# Fitting a minibinder to a Sulfurovum beta-lactamase

A tyrosine on one of the target's helices meets five binder side chains in the starting complex, within a site rich in acidic residues. The target is a beta-lactamase from unclassified Sulfurovum, and the binder is a helical, 75-residue minibinder.

Target sequence: MKKILLASILVLSMSSFTHAESDEFDDDLGEELTEREIVQDYIDDCNNHGDYYGCFSVAMKYEKGEVLEKDISKAIEYYEKACKLGSEEGCKMAEKLKVK

Starting binder: PMKLRVVRKSALKDAEIHSEIGFRESLEYYARKMLEAGAEEVYGIMEDALYDLETGIKEFETVRREFIERLRRVL

The two are predicted to dock like this:
């Protein structure tokens, strides 16, 4: 019952097929675009909702160059934002990156 | 559908790399996202892990391993 309902919903909004060569290409591009959207959600949560895990997540993306171009200065900035909002891990990571 | 699936994959990836404190912080965030999205099964998995951490019933690495196993089964 639940699995059938989920499949029906996916068909309404988007095909949930488990195959197709175009799905593999579209999956890579679709996942990349979706990852960009999720990073924007992290940024919004950080800057507009005071959600420190959003800040922490953005910092990780800058630190590793995932989705965002690698930028250690920006990574430190966002880890510090997480720290100020209450993230203990954000405080630790900001200090770690500053001292190397 | 794809966005929610990618968010869940992100939560899984984060769970694999965090310290205990980072793991808790991560799950508190993602549990809110799952609740907002009506993803009740995944929300329950995350809340169970948070409960186990809060009560100290299980060691952190056990909580992490069980969470990862449960989340992978529903991806």
């Amino acid at each position: 019952m639940k699995k059938i309902l989920l499949a029906s919903i996916l068909v309404l909004s988007m095909s949930s097929f488990t195959h197709a060569e175009s799905d593999e290409f579209d999956d890579d591009l679709g996942e990349e675009l979706t990852e960009r959207e999720i990073v924007q959600d992290y940024i919004d949560d950080c800057n507009n909702h005071g959600d420190y895990y959003g800040c922490f997540s953005v910092a990780m993306k800058y630190e590793k160059g995932e989705v965002l171009e690698k930028d250690i200065s920006k990574a430190i900035e966002y880890y510090e934002k997480a720290c100020k909002l209450g993230s203990e891990e954000g405080c630790k990571m900001a200090e770690k990156l500053k001292v190397k | 559908p794809m966005k929610l699936r990618v968010v869940r994959k992100s939560a899984l990836k984060d769970a694999e790399i965090h310290s205990e404190i980072g793991f808790r912080e991560s799950l508190e965030y993602y549990a809110r996202k799952m609740l907002e999205a009506g993803a009740e099964e995944v929300y329950g998995i995350m809340e169970d892990a948070l409960y186990d951490l809060e009560t100290g019933i299980k060691e952190f690495e056990t909580v992490r391993r069980e969470f990862i196993e449960r989340l992978r089964r529903v991806l």

All complexes here are computer models, and all binding outcomes are predicted from them rather than measured. Edits always name binder residues. Each variant is made from, and compared with, the incumbent: the best design so far.

## 1. P1I and K33V

Do P1I and K33V make the binder less effective?

Result: Yes, predicted binding weakens, and the starting design stays. On helix 2, valine cannot keep lysine's salt bridge to target D45, a plausible cost. Binder K3 also stops packing against target E37, and binder S26 loses its hydrogen bond to target Y53. Position 1 has no lasting contact either way.

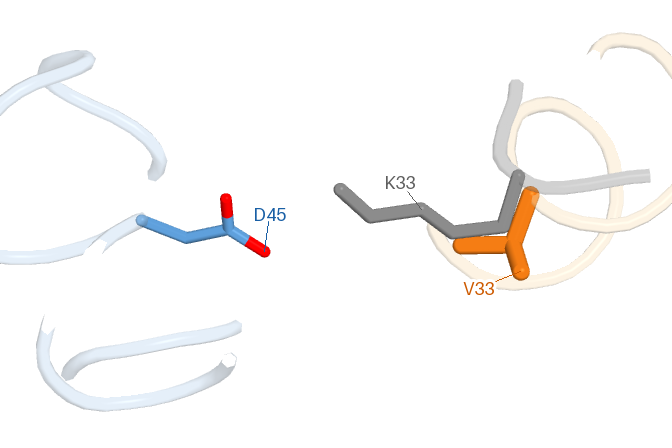
K33V beside target D45, with the old side chain gray, the new one orange and the target blue. Only one of the repeated predictions is pictured each time, with dashes for its possible hydrogen bonds; some don't hold up in repeat predictions, and the text doesn't count them.

## 2. D14V and Y30W

Do D14V and Y30W affect binding?

Result: They seem to: predicted binding falls sharply. In the incumbent, D14 hydrogen-bonds to target Y53, while Y30 rests against that ring and hydrogen-bonds to target Y42. The edits remove both bonding groups, but the variant cannot be placed reliably, so its contacts are unknown.

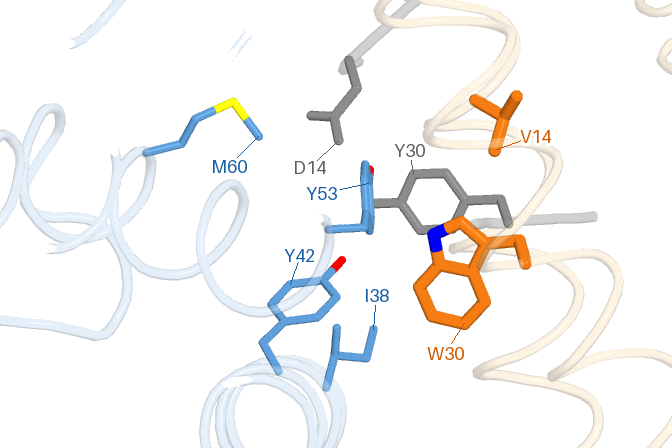
Y30W and D14V with target Y42 and Y53.

## 3. H18I and I21E

Should H18I with I21E be avoided?

Result: Yes, predicted binding drops. Binder loop residue H18 hydrogen-bonds to target Y53 and touches target F56 and M60; isoleucine keeps only F56. At position 21, packing against target E88 gives way to two neighboring negative charges, which probably repel.

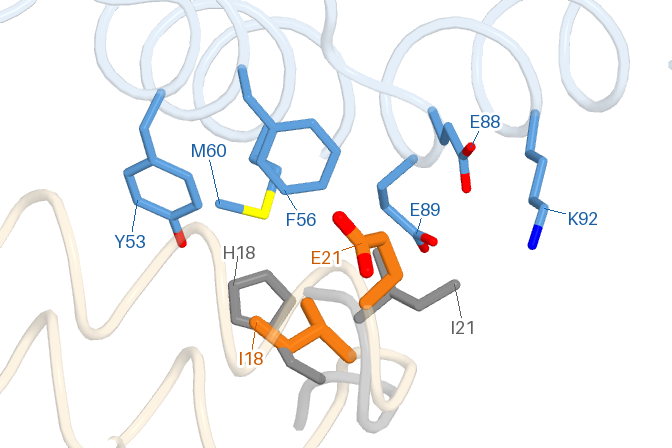
H18I and I21E with target Y53, F56, M60 and E88.

## 4. M2R and H18M

Is binding lower or higher after M2R and H18M?

Result: Higher, as modeled, and this variant becomes the incumbent. M18 gives up histidine's hydrogen bond but lies against target Y53, F56 and M60, suggesting that a flexible, nonpolar chain suits this patch. R2 still touches target G30, and its charge may suit the acidic surroundings. Either edit could supply the gain.

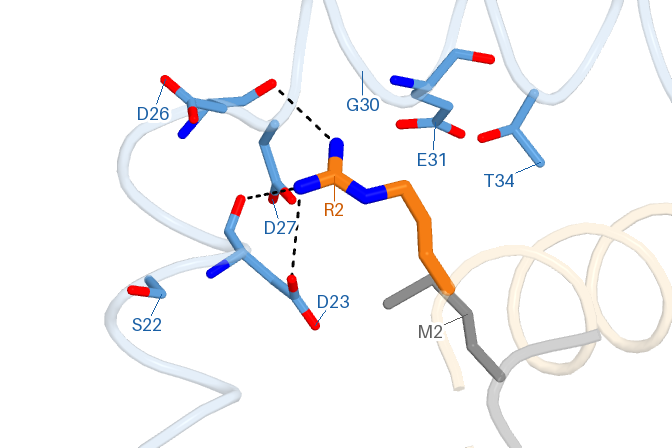
M2R with target D27, G30, E31 and T34.

## 5. V6H, Y30S and K33H

Do V6H, Y30S and K33H damage the interface?

Result: Yes, predicted binding suffers badly, and no dependable arrangement emerges. The edits replace a valine nestled against target E31, T34 and I38, the tyrosine spanning target Y42 and Y53, and the lysine paired with target D45. Serine's short reach and histidine's mostly neutral ring may both contribute.

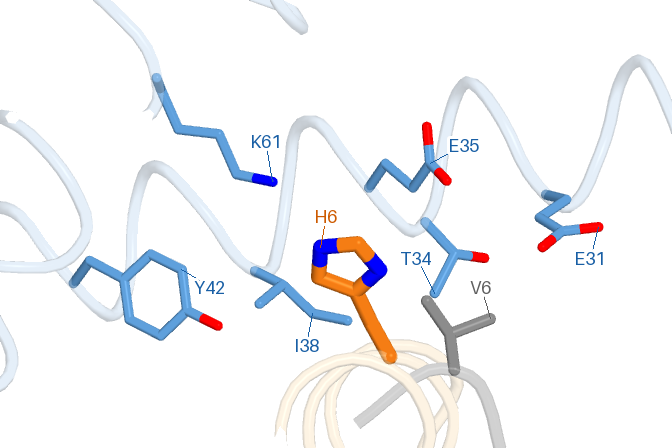
V6H, overlaid on the earlier pose, with target E31, T34 and I38.

## 6. S19A and Y29R

Do S19A and Y29R render the binder less effective?

Result: Yes, far less in the prediction, with its placement uncertain. Alanine lacks the hydroxyl that bonds to target E89. Arginine may fit poorly where Y29 sits among target Y42, D45, D51 and Y53 and hydrogen-bonds to D45.

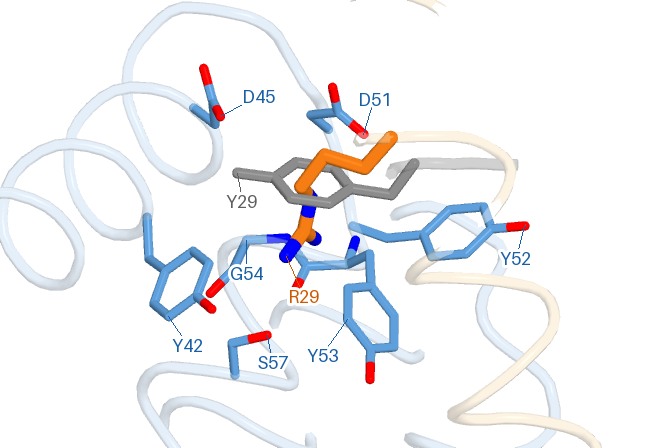
Y29R, overlaid on the earlier pose, with target Y42, D45, D51 and Y53.

## 7. D14W and E25T

Do D14W and E25T change how well the binder binds?

Result: Apparently: computed binding weakens greatly, leaving no trustworthy complex. On helix 2, E25 touches target Y52 and hydrogen-bonds to target S87 and the backbone of target E88; threonine is probably too short to do likewise. Tryptophan replaces the carboxylate that bonds to target Y53.

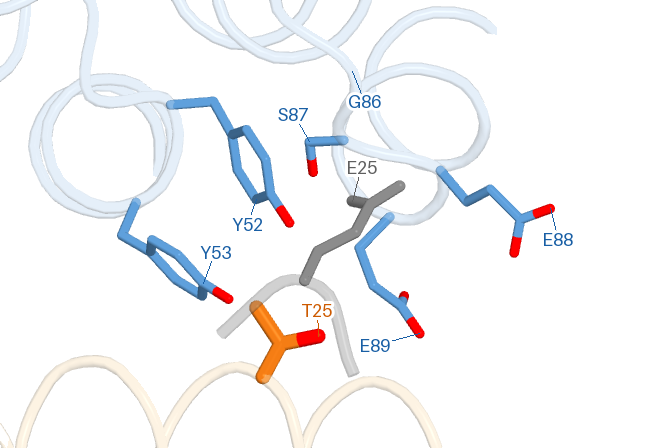
E25T with target Y52, S87 and E88.

## 8. K3R and I21E

Should K3R with I21E be avoided?

Result: Yes, predicted binding drops steeply. On helix 1, R3 keeps lysine's contacts with target T34 and D41 but loses target E37 and I38. E21 sits near target E88 and E89, likely repelling both. The binder shifts, its R5 gaining a salt bridge to target E31 and its S26 losing the hydrogen bond to target Y53.

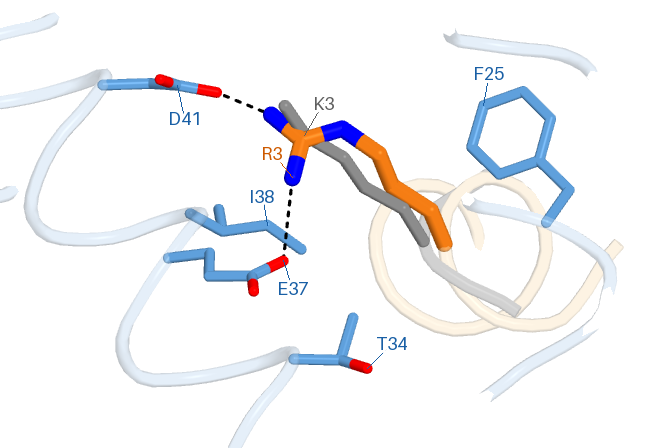
K3R with target T34, E37, I38 and D41, the old binder overlaid on the new pose.

## 9. R5Q, E25H and K33D

Is binding lower or higher after R5Q, E25H and K33D?

Result: Much lower, by prediction, and the new contacts are unresolved. Aspartate puts a negative charge where lysine pairs with target D45, and histidine may not reproduce glutamate's bonds to target S87 and E88. Binder R5 has no stable contact to lose.

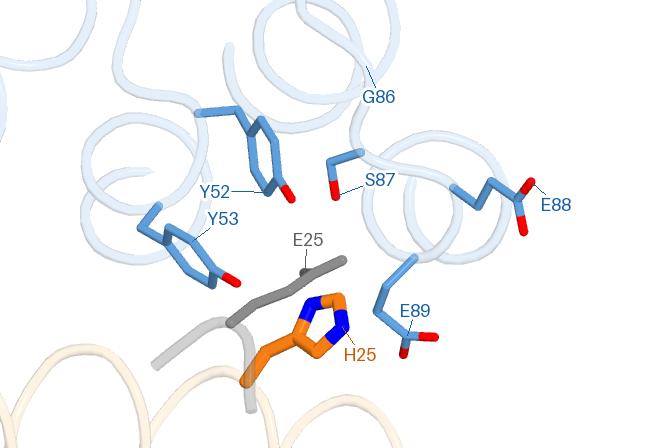
E25H with target Y52, S87 and E88.

## 10. S19N and Y30F

Do S19N and Y30F harm the interface?

Result: Yes, modeled binding suffers greatly. N19 keeps the hydrogen bond to target E89. F30 still leans on target Y53 but lacks the hydroxyl that bonds to target Y42, making it the likelier cause.

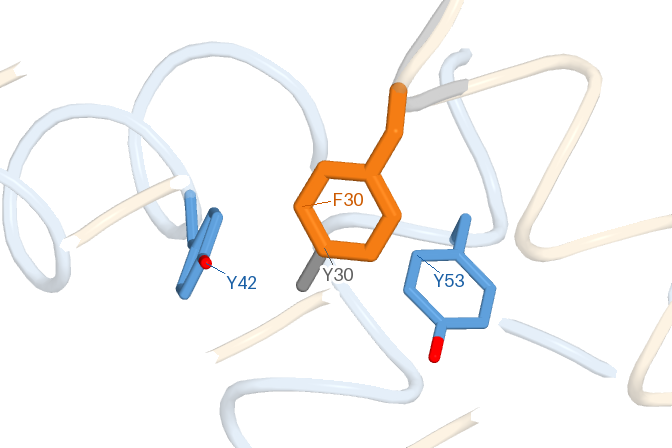
Y30F with target Y42 and Y53, the old binder overlaid on the new pose.

## 11. V7M, Y30F and R32N

Do V7M, Y30F and R32N make the binder less effective?

Result: Yes, predicted binding is far weaker. M7 still touches target I38, but N32 forfeits the salt bridge to target D51, and F30 again loses the bond to target Y42. The repetition points to the hydroxyl, though neither variant isolates it.

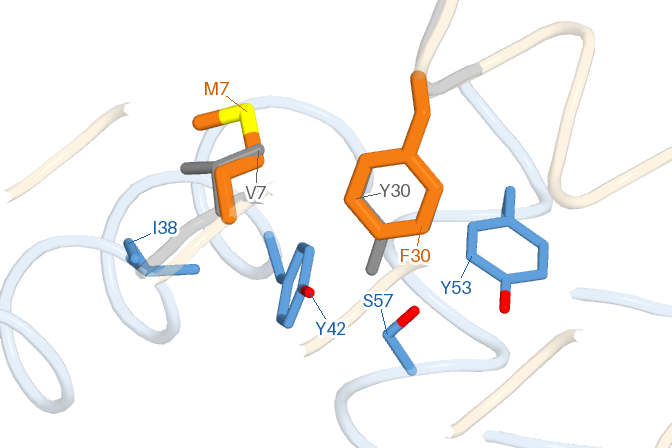
Y30F and V7M with target I38, Y42 and Y53.

## 12. R2I and M18F

Do R2I and M18F affect binding?

Result: They seem to: computed binding falls a long way. I2 touches target T34 instead of G30, and binder K3 loses its packing and salt bridge with target E37. F18 retains all of methionine's partners. Lost positive charge or the ring's rigidity could contribute.

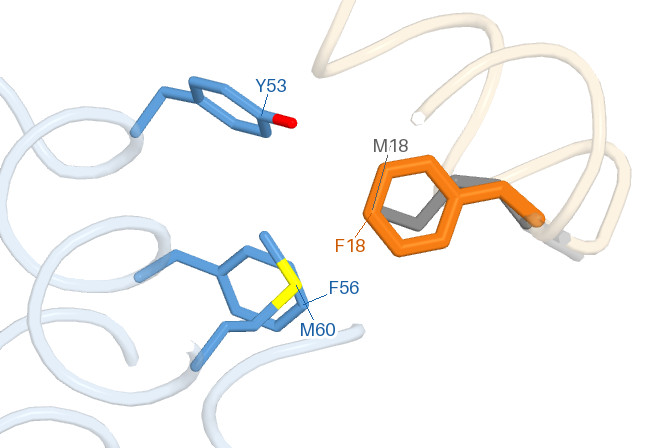
M18F with target Y53, F56 and M60.

## 13. K3H and G22R

Should K3H with G22R be avoided?

Result: Yes, predicted binding plunges, and the binder's position is unclear. Histidine is unlikely to sustain lysine's salt bridges to target E37 and D41. Binder G22 only grazes target E89, and a long arginine may crowd that spot.

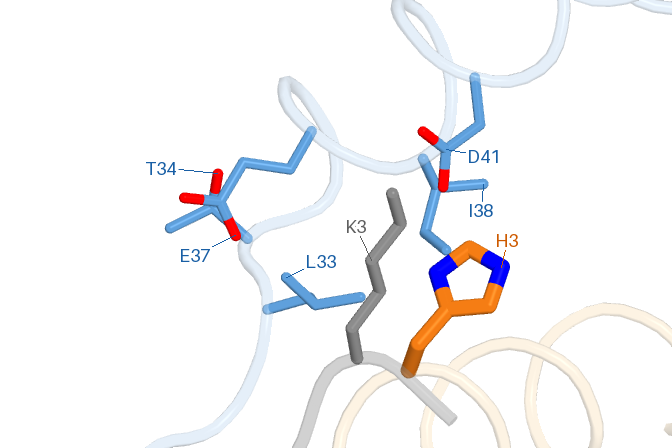
K3H with target T34, E37, I38 and D41.

## 14. V6L and L35E

Is binding lower or higher after V6L and L35E?

Result: Higher, by prediction, so both edits join the incumbent. L6 keeps contact with target E31 and T34 while leaving target I38, and binder R2 gains a hydrogen bond to the backbone of target G30. Helix 1 may be better seated. Binder position 35 has no persistent contact before or after, though it could act indirectly.

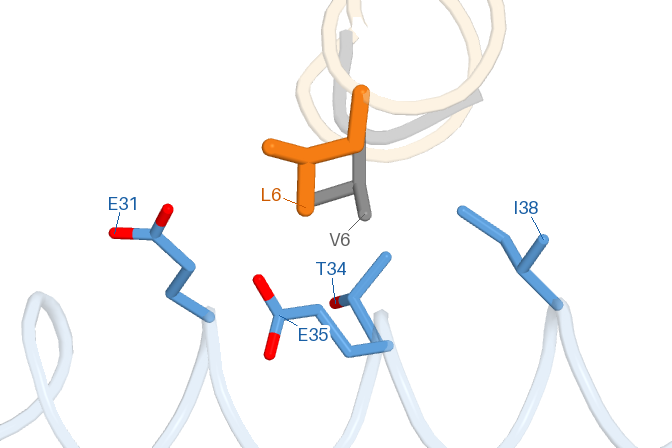
V6L with target E31, T34 and I38.

## 15. K3H, L6A and K33Y

Do K3H, L6A and K33Y damage the interface?

Result: Yes, binding is expected to suffer heavily. The salt bridges to target E37, D41 and D45 vanish, A6 only brushes target T34 and I38, and binder R2 leaves target T34. New hydrogen bonds, from Y33 to target D41 and binder E28 to target Y52, apparently cannot compensate.

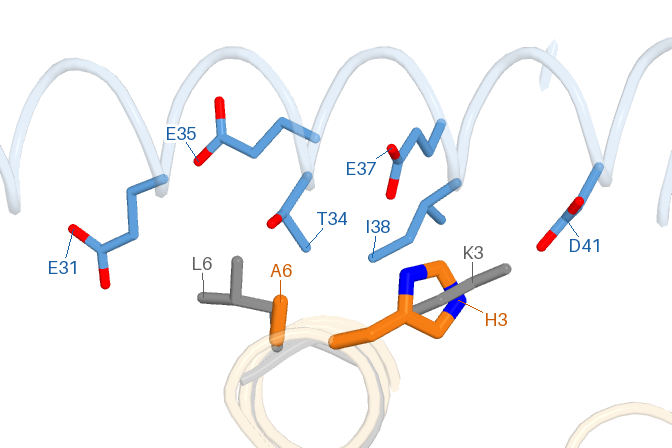
K3H and L6A with target T34, E37, I38 and D41.

## 16. D14E and E25R

Do D14E and E25R render the binder less effective?

Result: Yes, far less as modeled, with no reliable placement. E14 keeps its charge but may overreach target Y53. Arginine cannot accept hydrogen bonds as glutamate does, so it probably suits target S87 and the backbone of target E88 poorly.

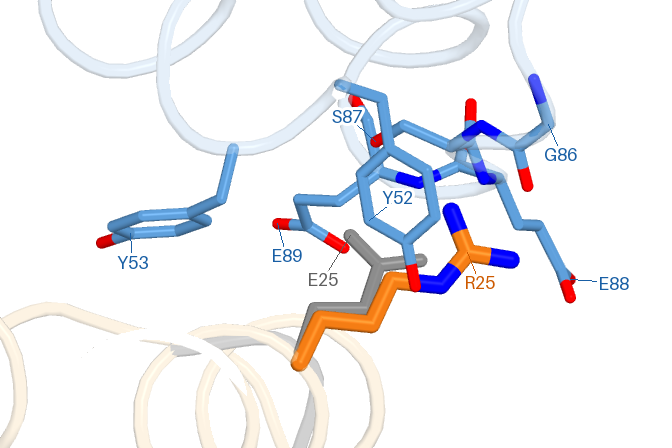
E25R, overlaid on the earlier pose, with target Y52, S87 and E88.

## 17. R8I, I21T and E54A

Do R8I, I21T and E54A affect binding?

Result: They seem to: predicted binding improves, and all three are kept. T21 rests against target E88 as isoleucine does, and a small, neutral, polar group may suit that acidic edge. Binder positions 8 and 54 make no lasting contact either way. The contacts alone do not explain the gain.

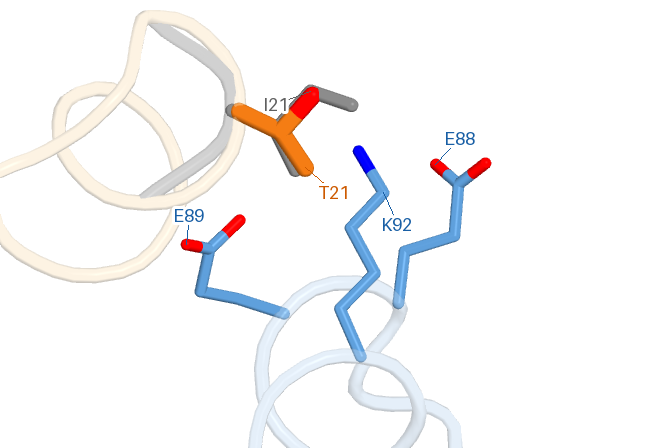
I21T with target E88, E89 and K92.

## What this target wants

The best design is variant 17, which carries M2R, V6L, R8I, H18M, I21T, L35E and E54A and is predicted to bind far better than the start.

Final binder: PRKLRLVIKSALKDAEIMSETGFRESLEYYARKMEEAGAEEVYGIMEDALYDLATGIKEFETVRREFIERLRRVL

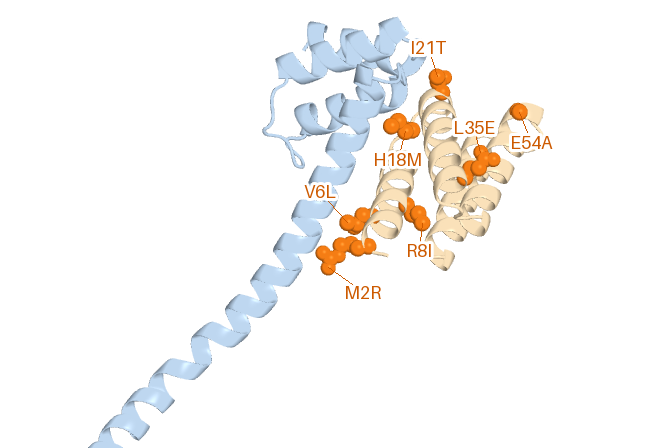
The final complex, with the target pale blue, the binder pale orange and the changed side chains as orange spheres.

The predictions favor surrounding target Y53 with binder D14, M18, S26, Y29 and Y30: a short acid, a flexible nonpolar chain, a small hydroxyl and two tyrosines. The hydroxyl of Y30, bonded to target Y42, appears especially valuable. They also favor glutamate at binder position 25, reaching target S87 and the backbone of target E88.

Along the acidic surface, the favored binder residues are positive: K3 for target E37 and D41, R32 for target D51 and K33 for target D45. Binder R2, L6 and V7 add packing along the target helix from G30 to I38.

The predictions disfavor glutamate at binder position 21 and every tested variant that replaces binder K3, D14, E25, Y29, Y30 or K33. Because the edits always come in combination, each single-position preference remains an inference.